The target was a DUF2750 domain-containing protein from Acinetobacter.

Target sequence: MFKVLKNIFRKKENNIEIKEAKIIRFEFDNERMIAEYDKIDTRKIYYRDIKSVFIIFYDDYLPIPLWNFVSNESYISISNDYAIDIQSLIEILSNQLEGFDEHSHQEIIKAMGATSGFFHIWMKN

Starting minibinder sequence: SRRRRERRRRLFEQGKGFVIKLLKSLDLDPEVRKRLAEADDAELDLFVALFLSLIINGEGYVEEAREAQ

This is the structural model for those sequences.
Amino acid sequence: MFKVLKNIFRKKENNIEIKEAKIIRFEFDNERMIAEYDKIDTRKIYYRDIKSVFIIFYDDYLPIPLWNFVSNESYISISNDYAIDIQSLIEILSNQLEGFDEHSHQEIIKAMGATSGFFHIWMKN
Amino acid sequence: SRRRRERRRRLFEQGKGFVIKLLKSLDLDPEVRKRLAEADDAELDLFVALFLSLIINGEGYVEEAREAQ
């Protein structure tokens, strides 16, 4: 569950502080991805549970793509700075996510050549 | 800066429809689902903006020091 989203939707004036949590390790295999953080609990998302994949560019100064994997329970957001074997990850997504097709690959190619924007890679039907 | 706000606005507009569809498909808490289902356009914009802010800033934690009880 997105506990942070619940608190945000119930936002009260003042006293709300969002603190950045840094990924210290990201790994994946043929079944799931895992992200370890410095200040919050480890997150694990199995590919069968993914609802959405999208890429955004958010930084004002550096065109760093942020990959986002969202499930009912949580999400993992990673950048290329974590030395990710992106080709292997894309291959796994194409094999594991039903409907991950040529459109998904074309959006990834667009995102990798971009400096800004929001790229809709895949959403579960 | 003005350029910064314009880029954030474009990012919001590019992603809004996708994010609304995604949020409605998630199995969120019943209270949140009900509020999302009853939201008017302005509230949907707020939900989209909040979701994108959470994603963009990385997942931090919300700390309400005096309200953590």
């Amino acid at each position: 569950m997105f506990k942070v989203l619940k608190n945000i939707f119930r936002k009260k004036e003042n006293n709300i502080e969002i603190k950045e949590a840094k990924i210290i390790r990201f790994e994946f295999d043929n079944e799931r991805m895992i992200a370890e953080y410095d200040k919050i609990d480890t997150r694990k998302i199995y590919y069968r549970d993914i609802k959405s994949v999208f890429i955004i560019f958010y930084d004002d100064y550096l065109p760093i793509p942020l990959w986002n994997f969202v499930s009912n329970e949580s999400y993992i957001s990673i950048s290329n700075d974590y030395a990710i074997d992106i080709q292997s990850l894309i291959e796994i997504l194409s094999n594991q996510l039903e409907g991950f097709d040529e459109h998904s690959h074309q959006e990834i190619i667009k995102a990798m050549g971009a400096t800004s924007g929001f790229f809709h890679i895949w959403m579960k039907n | 800066s003005r350029r910064r706000r314009e880029r954030r606005r474009r990012l919001f507009e590019q992603g809004k429809g996708f994010v609304i569809k995604l949020l409605k498909s998630l199995d969120l808490d019943p209270e949140v689902r009900k509020r999302l289902a009853e939201a008017d356009d302005a509230e949907l914009d707020l939900f989209v903006a909040l979701f994108l802010s959470l994603i963009i800033n990385g997942e931090g934690y919300v700390e309400e020091a005096r309200e953590a009880q």

Every structure and every effect on binding reported here came from computation rather than experiment.

The first mutant carried Leu22Met, in binder helix 1, where leucine had rested against target Ser52 and Val70. Its predicted affinity stayed level with that of the starting design, which remained the incumbent. Methionine kept Val70 and let go of Ser52, apparently an adequate substitute as a flexible hydrophobic residue of similar size.

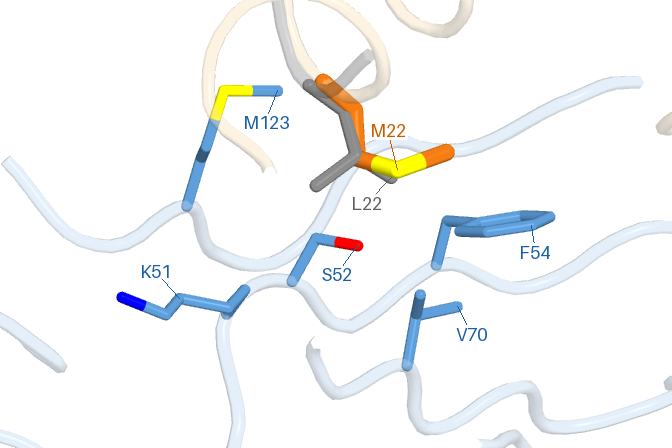
Leu22Met, with the old side chain in gray, the new one in orange and target residues, including Ser52 and Val70, in blue. Only one of the repeated predictions is pictured each time, with dashes for its possible hydrogen bonds; the text follows the consensus of the predictions, so the two can differ.

Phe51Leu shortened a helix 3 residue that had only grazed target Leu5, Phe54 and Val70. The complex was predicted to bind less tightly than the incumbent, and the edit was dropped. No reliable pose emerged, though the ring may have filled more useful space than its light contacts suggested.

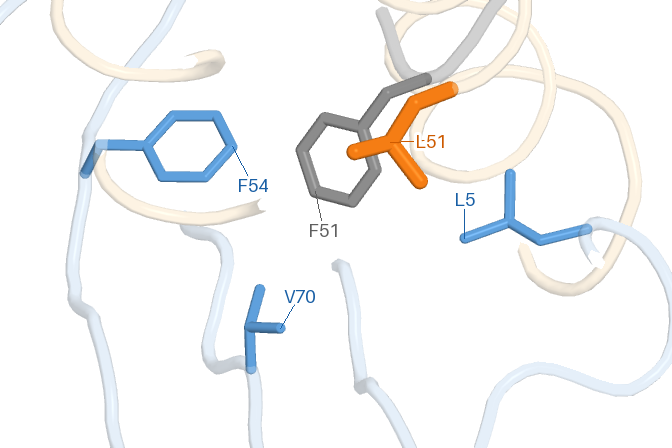
Phe51Leu beside target Leu5, Phe54 and Val70.

Leu22Val came with Arg35Tyr, altering the leucine on target Ser52 and Val70 and a helix 2 arginine hydrogen-bonded to the backbone of target Phe9. Computed affinity was reduced, and neither edit was kept. Valine touched target Ser52 and Met123 but missed Val70, while tyrosine lay against Phe9 without the hydrogen bond. Either loss could have been responsible.

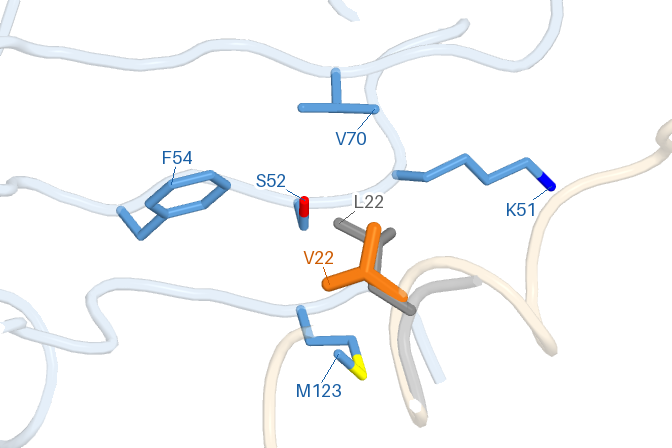
Leu22Val among target Ser52, Val70 and Met123.

Val62Glu put a charge in helix 4, where valine had contacted target Ile16. The mutant's expected affinity matched the incumbent's, so the valine stayed. Glutamate formed a salt bridge with target Lys19 instead, perhaps an even trade for the hydrophobic contact.

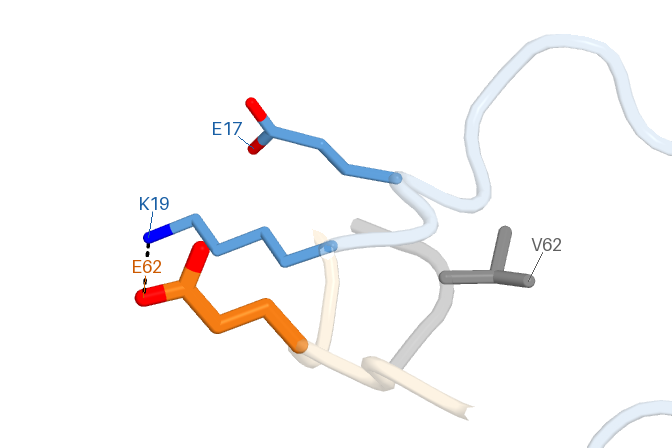
Val62Glu near target Glu17 and Lys19, with the old binder laid onto the new pose.

Phe18Met removed a helix 1 ring seated among target Ser52, Phe54, Phe118, His120 and Met123. The modelled complex bound about as tightly as the incumbent, which stood. Methionine retained all those partners except Ser52, suggesting that a long nonpolar chain could cover this patch without being aromatic.

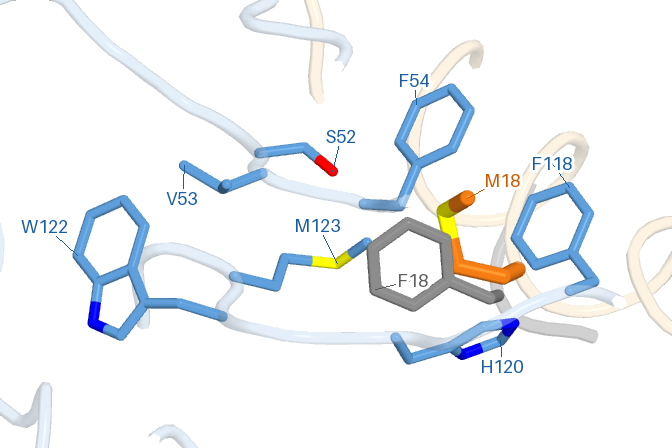
Phe18Met against target Phe54, Phe118, His120 and Met123.

Ser25Asn changed the end of helix 1, where serine had brushed target Lys51 and Asn72. Predicted affinity was essentially unchanged, and the edit was not retained. Asparagine only skimmed target Lys51, Met123 and Lys124, so neither small polar residue seemed to contribute much.

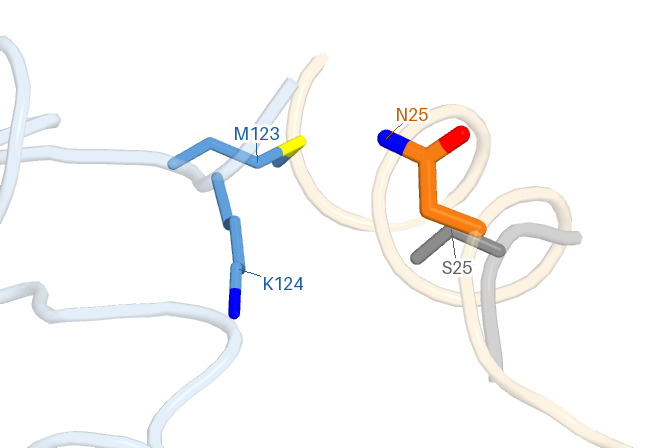
Ser25Asn near target Met123 and Lys124.

Leu22Tyr placed an aromatic ring where the binder's leucine had met target Ser52 and Val70. The mutant's predicted affinity sank far below the incumbent's, and it was discarded. There was no trustworthy pose to inspect. Since methionine had been tolerated, the likeliest difficulty was fitting a bulky, rigid ring with a polar tip.

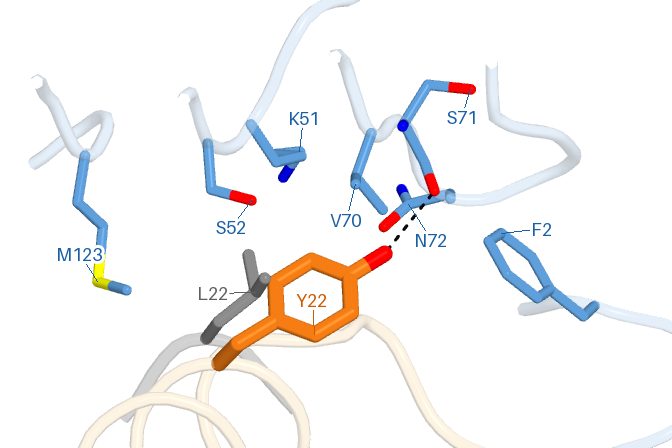
Leu22Tyr with target Lys51, Ser52, Val70 and Asn72.

Ser25Tyr and Val62Lys together replaced the serine that lightly touched target Lys51 and Asn72 and the valine on target Ile16. The complex was computed to bind less tightly, and both edits were dropped. Tyrosine reached target Lys51, Met123 and Lys124, hydrogen-bonding to the Lys124 backbone, whereas the new lysine scarcely met target Glu20. Positive charge near target Lys19 may have hurt where glutamate had not, but neither edit was tested alone.

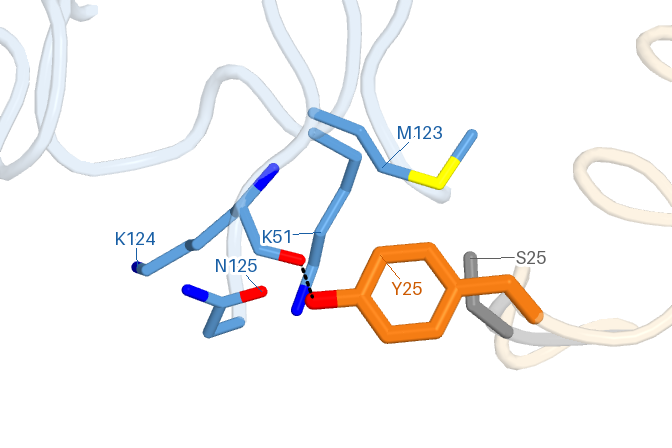
Ser25Tyr beside target Lys51, Met123 and Lys124.

Val19Leu enlarged a helix 1 residue touching target Phe118, while Leu26His changed a loop residue lying on target Phe2, Lys51 and Val70. Expected affinity after the pair was sharply reduced, leaving the incumbent in place. The mutant could not be positioned with confidence. Crowding at position 19 and a polar ring at a largely hydrophobic contact were both plausible causes.

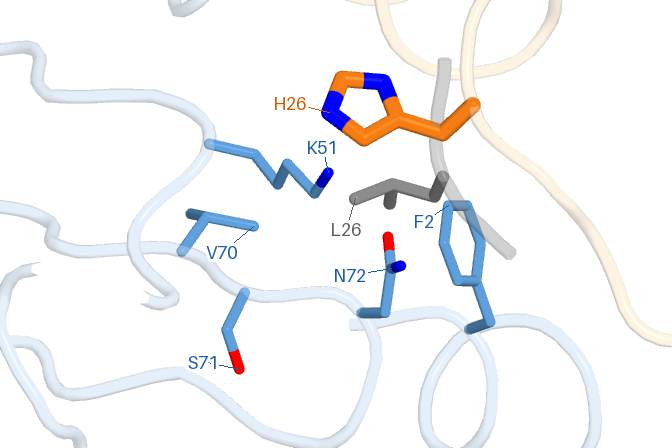
Leu26His near target Phe2, Lys51 and Val70.

Leu22Met returned alongside Glu63Leu. Binder Leu22 had touched target Ser52 and Val70; Glu63, in helix 4, had a salt bridge to target Lys19 and a backbone hydrogen bond to the like-charged target Glu17. The mutant's predicted affinity fell below the incumbent's, and it was set aside. Methionine kept both partners, but Leu63 exchanged the polar links for contact with target Ile18. Because Leu22Met alone had been neutral, suspicion fell on Glu63Leu.

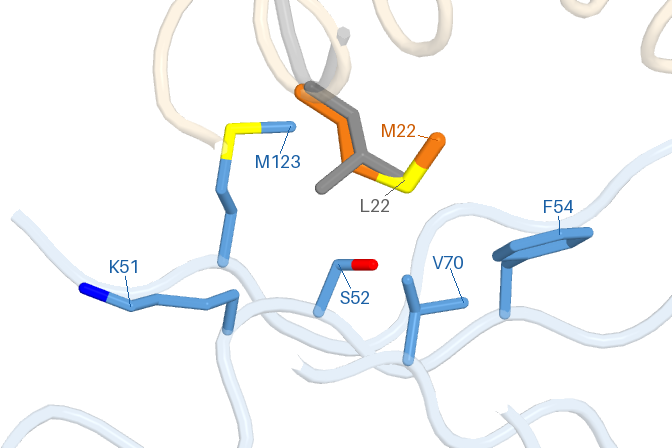
Leu22Met among target Ser52, Phe54 and Val70.

Leu54Ile and Ala65Ser altered a helix 3 leucine on target Val4 and Tyr75 and a helix 4 alanine just reaching target Asn15. The modelled complex held about as tightly as the incumbent, and neither edit was adopted. Isoleucine added target Leu5 to the existing partners, and serine remained peripheral. Both changes were probably too conservative to matter.

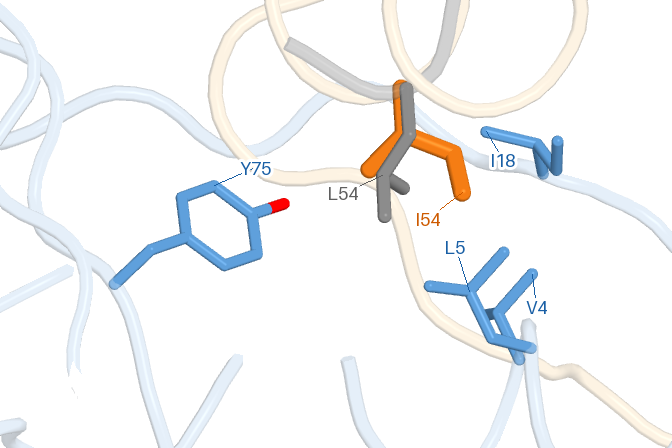
Leu54Ile with target Val4, Leu5 and Tyr75.

Tyr61Leu replaced a helix 4 residue that had leaned on target Lys19 and shared a backbone hydrogen bond with it. Computed affinity was about the same, so the incumbent stayed. Leucine made only glancing contact with target Lys19 and Ile40, implying that the tyrosine's interactions were dispensable.

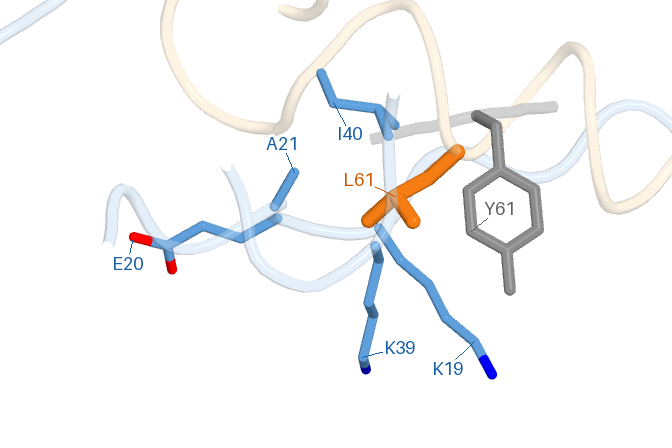
Tyr61Leu near target Lys19 and Ile40.

Leu50Glu introduced an acid into helix 3, where leucine had contacted target Ile8. The mutant's predicted affinity rose above the incumbent's, and it became the new incumbent. Glutamate still touched Ile8 and formed no salt bridge, so its own contacts did not explain the gain. Elsewhere, binder Leu28, Arg35 and Phe51 gained packing against target Phe2, Phe9 and Phe54, respectively, hinting that the interface had settled differently.

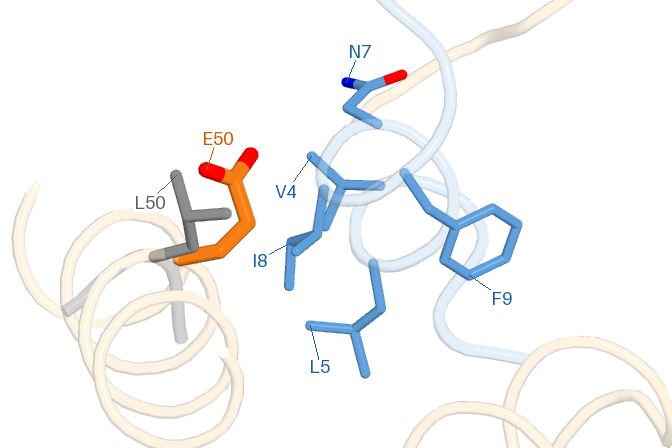
Leu50Glu beside target Leu5, Ile8 and Phe9.

Leu11Ile and Ile55Val were made on that background. In helix 1, Leu11 had touched target Ile56, Gly117 and Phe118; in helix 3, Ile55 had touched target Phe54, Ile56 and Tyr75. The complex was predicted to bind more tightly, and both edits were carried forward. Ile11 lay against target Tyr58 and Gly117, while Val55 kept Tyr75 and hydrogen-bonded through its backbone to target Ser77. The reshaped side chains may have seated the helices better on the target's strands, though neither could be credited separately.

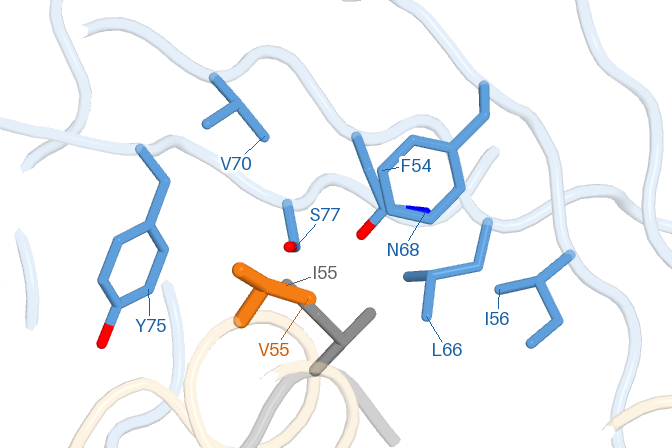
Ile55Val among target Phe54, Ile56, Tyr75 and Ser77.

Glu63Leu was then tried alone, in an incumbent whose glutamate simply rested on target Ile18. Expected affinity was reduced, and glutamate was retained. Leucine contacted target Val4, Ile16 and Ile18, but binder Ile11 lost target Tyr58 and Gly117, and binder Arg7 lost packing against target Asp59. As in the earlier pairing, hydrophobic contact here came with losses elsewhere, which may have outweighed it.

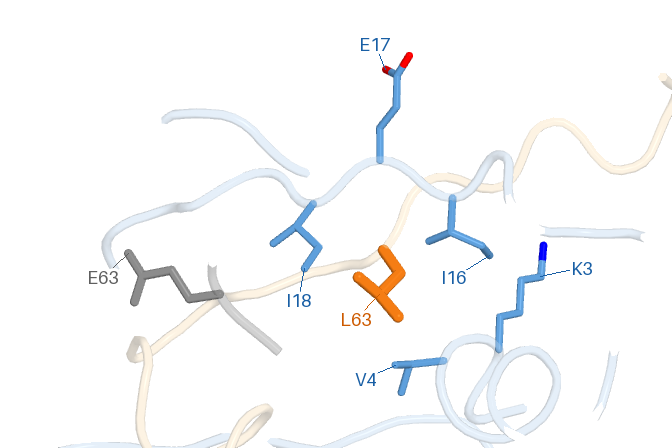
Glu63Leu near target Val4, Ile16 and Ile18, with the old binder laid onto the new pose.

Gly58Asp added a side chain to the loop before helix 4, where glycine had faintly touched target Ala21, Ile40, Arg43 and Tyr75. The mutant's computed affinity climbed above the incumbent's, and the edit was kept. Aspartate found no lasting partner, but the pose shifted: binder Arg7 gained target Tyr58, Ile11 gained target Phe118, and Asp27 formed a salt bridge with target Arg10. Some contacts with target Phe2 and Lys6 disappeared. The benefit was probably indirect, perhaps because replacing glycine restricted the loop's shape.

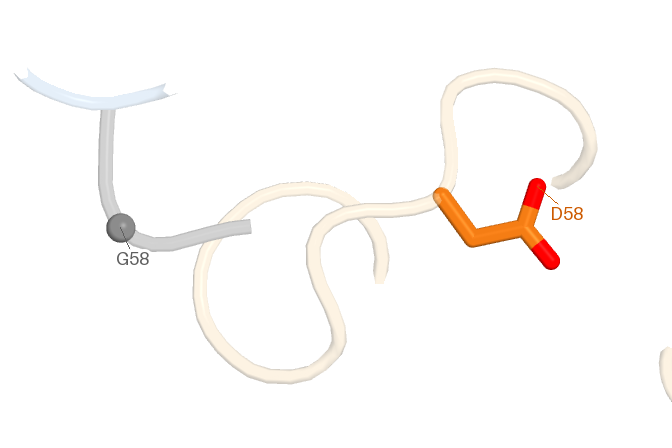
Gly58Asp, with the old binder laid onto the new pose and no target residue close enough to draw.

Arg10Ala truncated a helix 1 arginine that had hydrogen-bonded to target Ser116. The modelled complex bound about as tightly as the incumbent, which kept its place. Alanine made no persistent contact, suggesting that the hydrogen bond was worth little, as is common where water can compete.

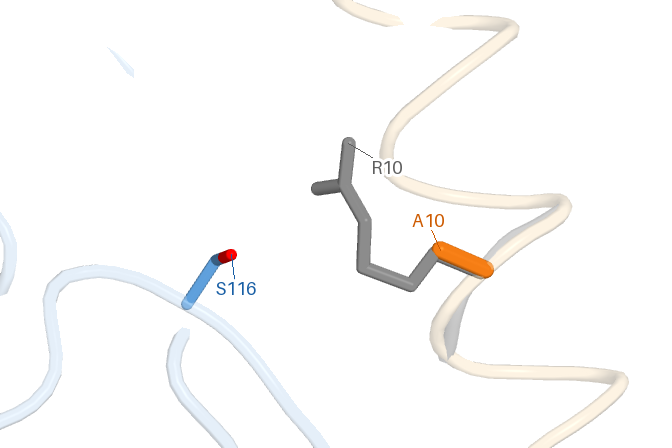
Arg10Ala beside target Ser116.

Gly15Met and Val19Ile added bulk to helix 1, where glycine had grazed target Phe118 and His120 and valine had rested on Phe118. Predicted affinity was reduced, and both edits were rejected. Methionine reached target Phe54, Ile56 and Phe118, but Ile19 had no stable partner, and binder Ile11 lost target Ile56 and Gly117. The extra volume may have nudged the helix out of position, with either edit contributing.

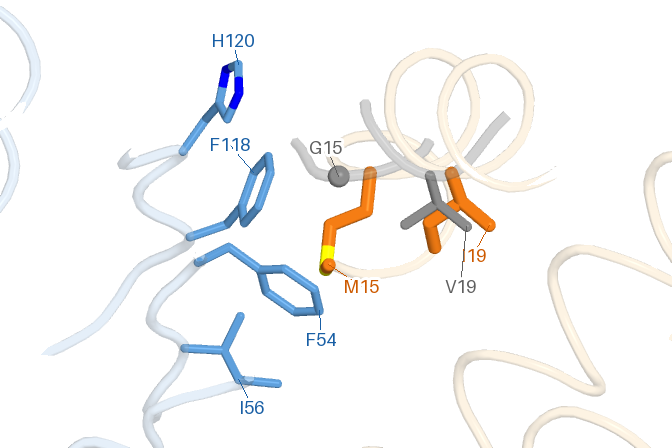
Gly15Met and Val19Ile with target Phe54, Ile56, Phe118 and His120.

The best design overall combined Leu11Ile, Leu50Glu, Ile55Val and Gly58Asp, and its predicted binding ranked far above that of the start. Its sequence was: SRRRRERRRRIFEQGKGFVIKLLKSLDLDPEVRKRLAEADDAELDLFVAEFLSLVINDEGYVEEAREAQ

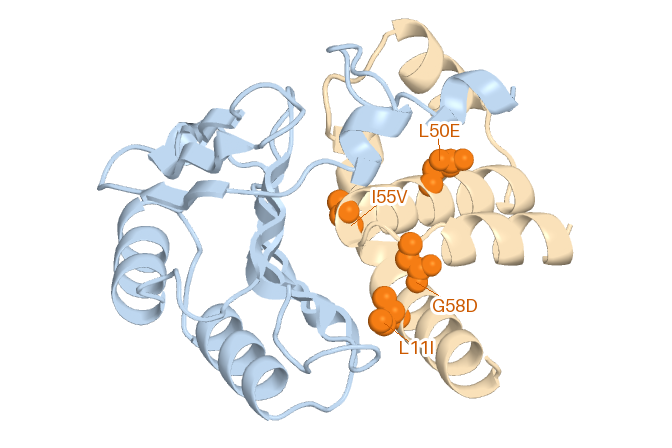
The final complex, with the target in pale blue, the binder in pale orange and side chains that differ from the start as orange spheres.

The predictions favored a closely fitted hydrophobic face against the target's strands. Binder Ile11, Phe18 and Val19 covered the patch around target Phe118, with position 18 accepting either phenylalanine or methionine. Binder Leu22 and Leu26 covered target Lys51 and Val70, and position 22 suited leucine or methionine. In helix 3, phenylalanine was preferred to leucine at position 51, beside target Phe54, while aliphatic residues at 54 and 55 met target Tyr75.

Polar contacts surrounded this face. Binder Arg7 paired with target Asp59 and Asp60, binder Gln14 hydrogen-bonded to target Phe118 and His120, and binder Asp27, Asp29 and Glu59 paired with target Arg10, Lys12 and Lys19, respectively, though none of these positions was varied. Glutamate at binder position 50 and aspartate at 58 were favored without forming salt bridges to the target.

The predictions argued against tyrosine at binder position 22 and leucine at 63. They also disfavored the pairs that enlarged Val19 together with Gly15Met or Leu26His, as well as Leu22Val with Arg35Tyr and Ser25Tyr with Val62Lys, although blame within each pair remained unresolved. Extra contacts at one residue were a poor guide to predicted affinity, and the favored designs kept compact side chains where the helices lay close to the target.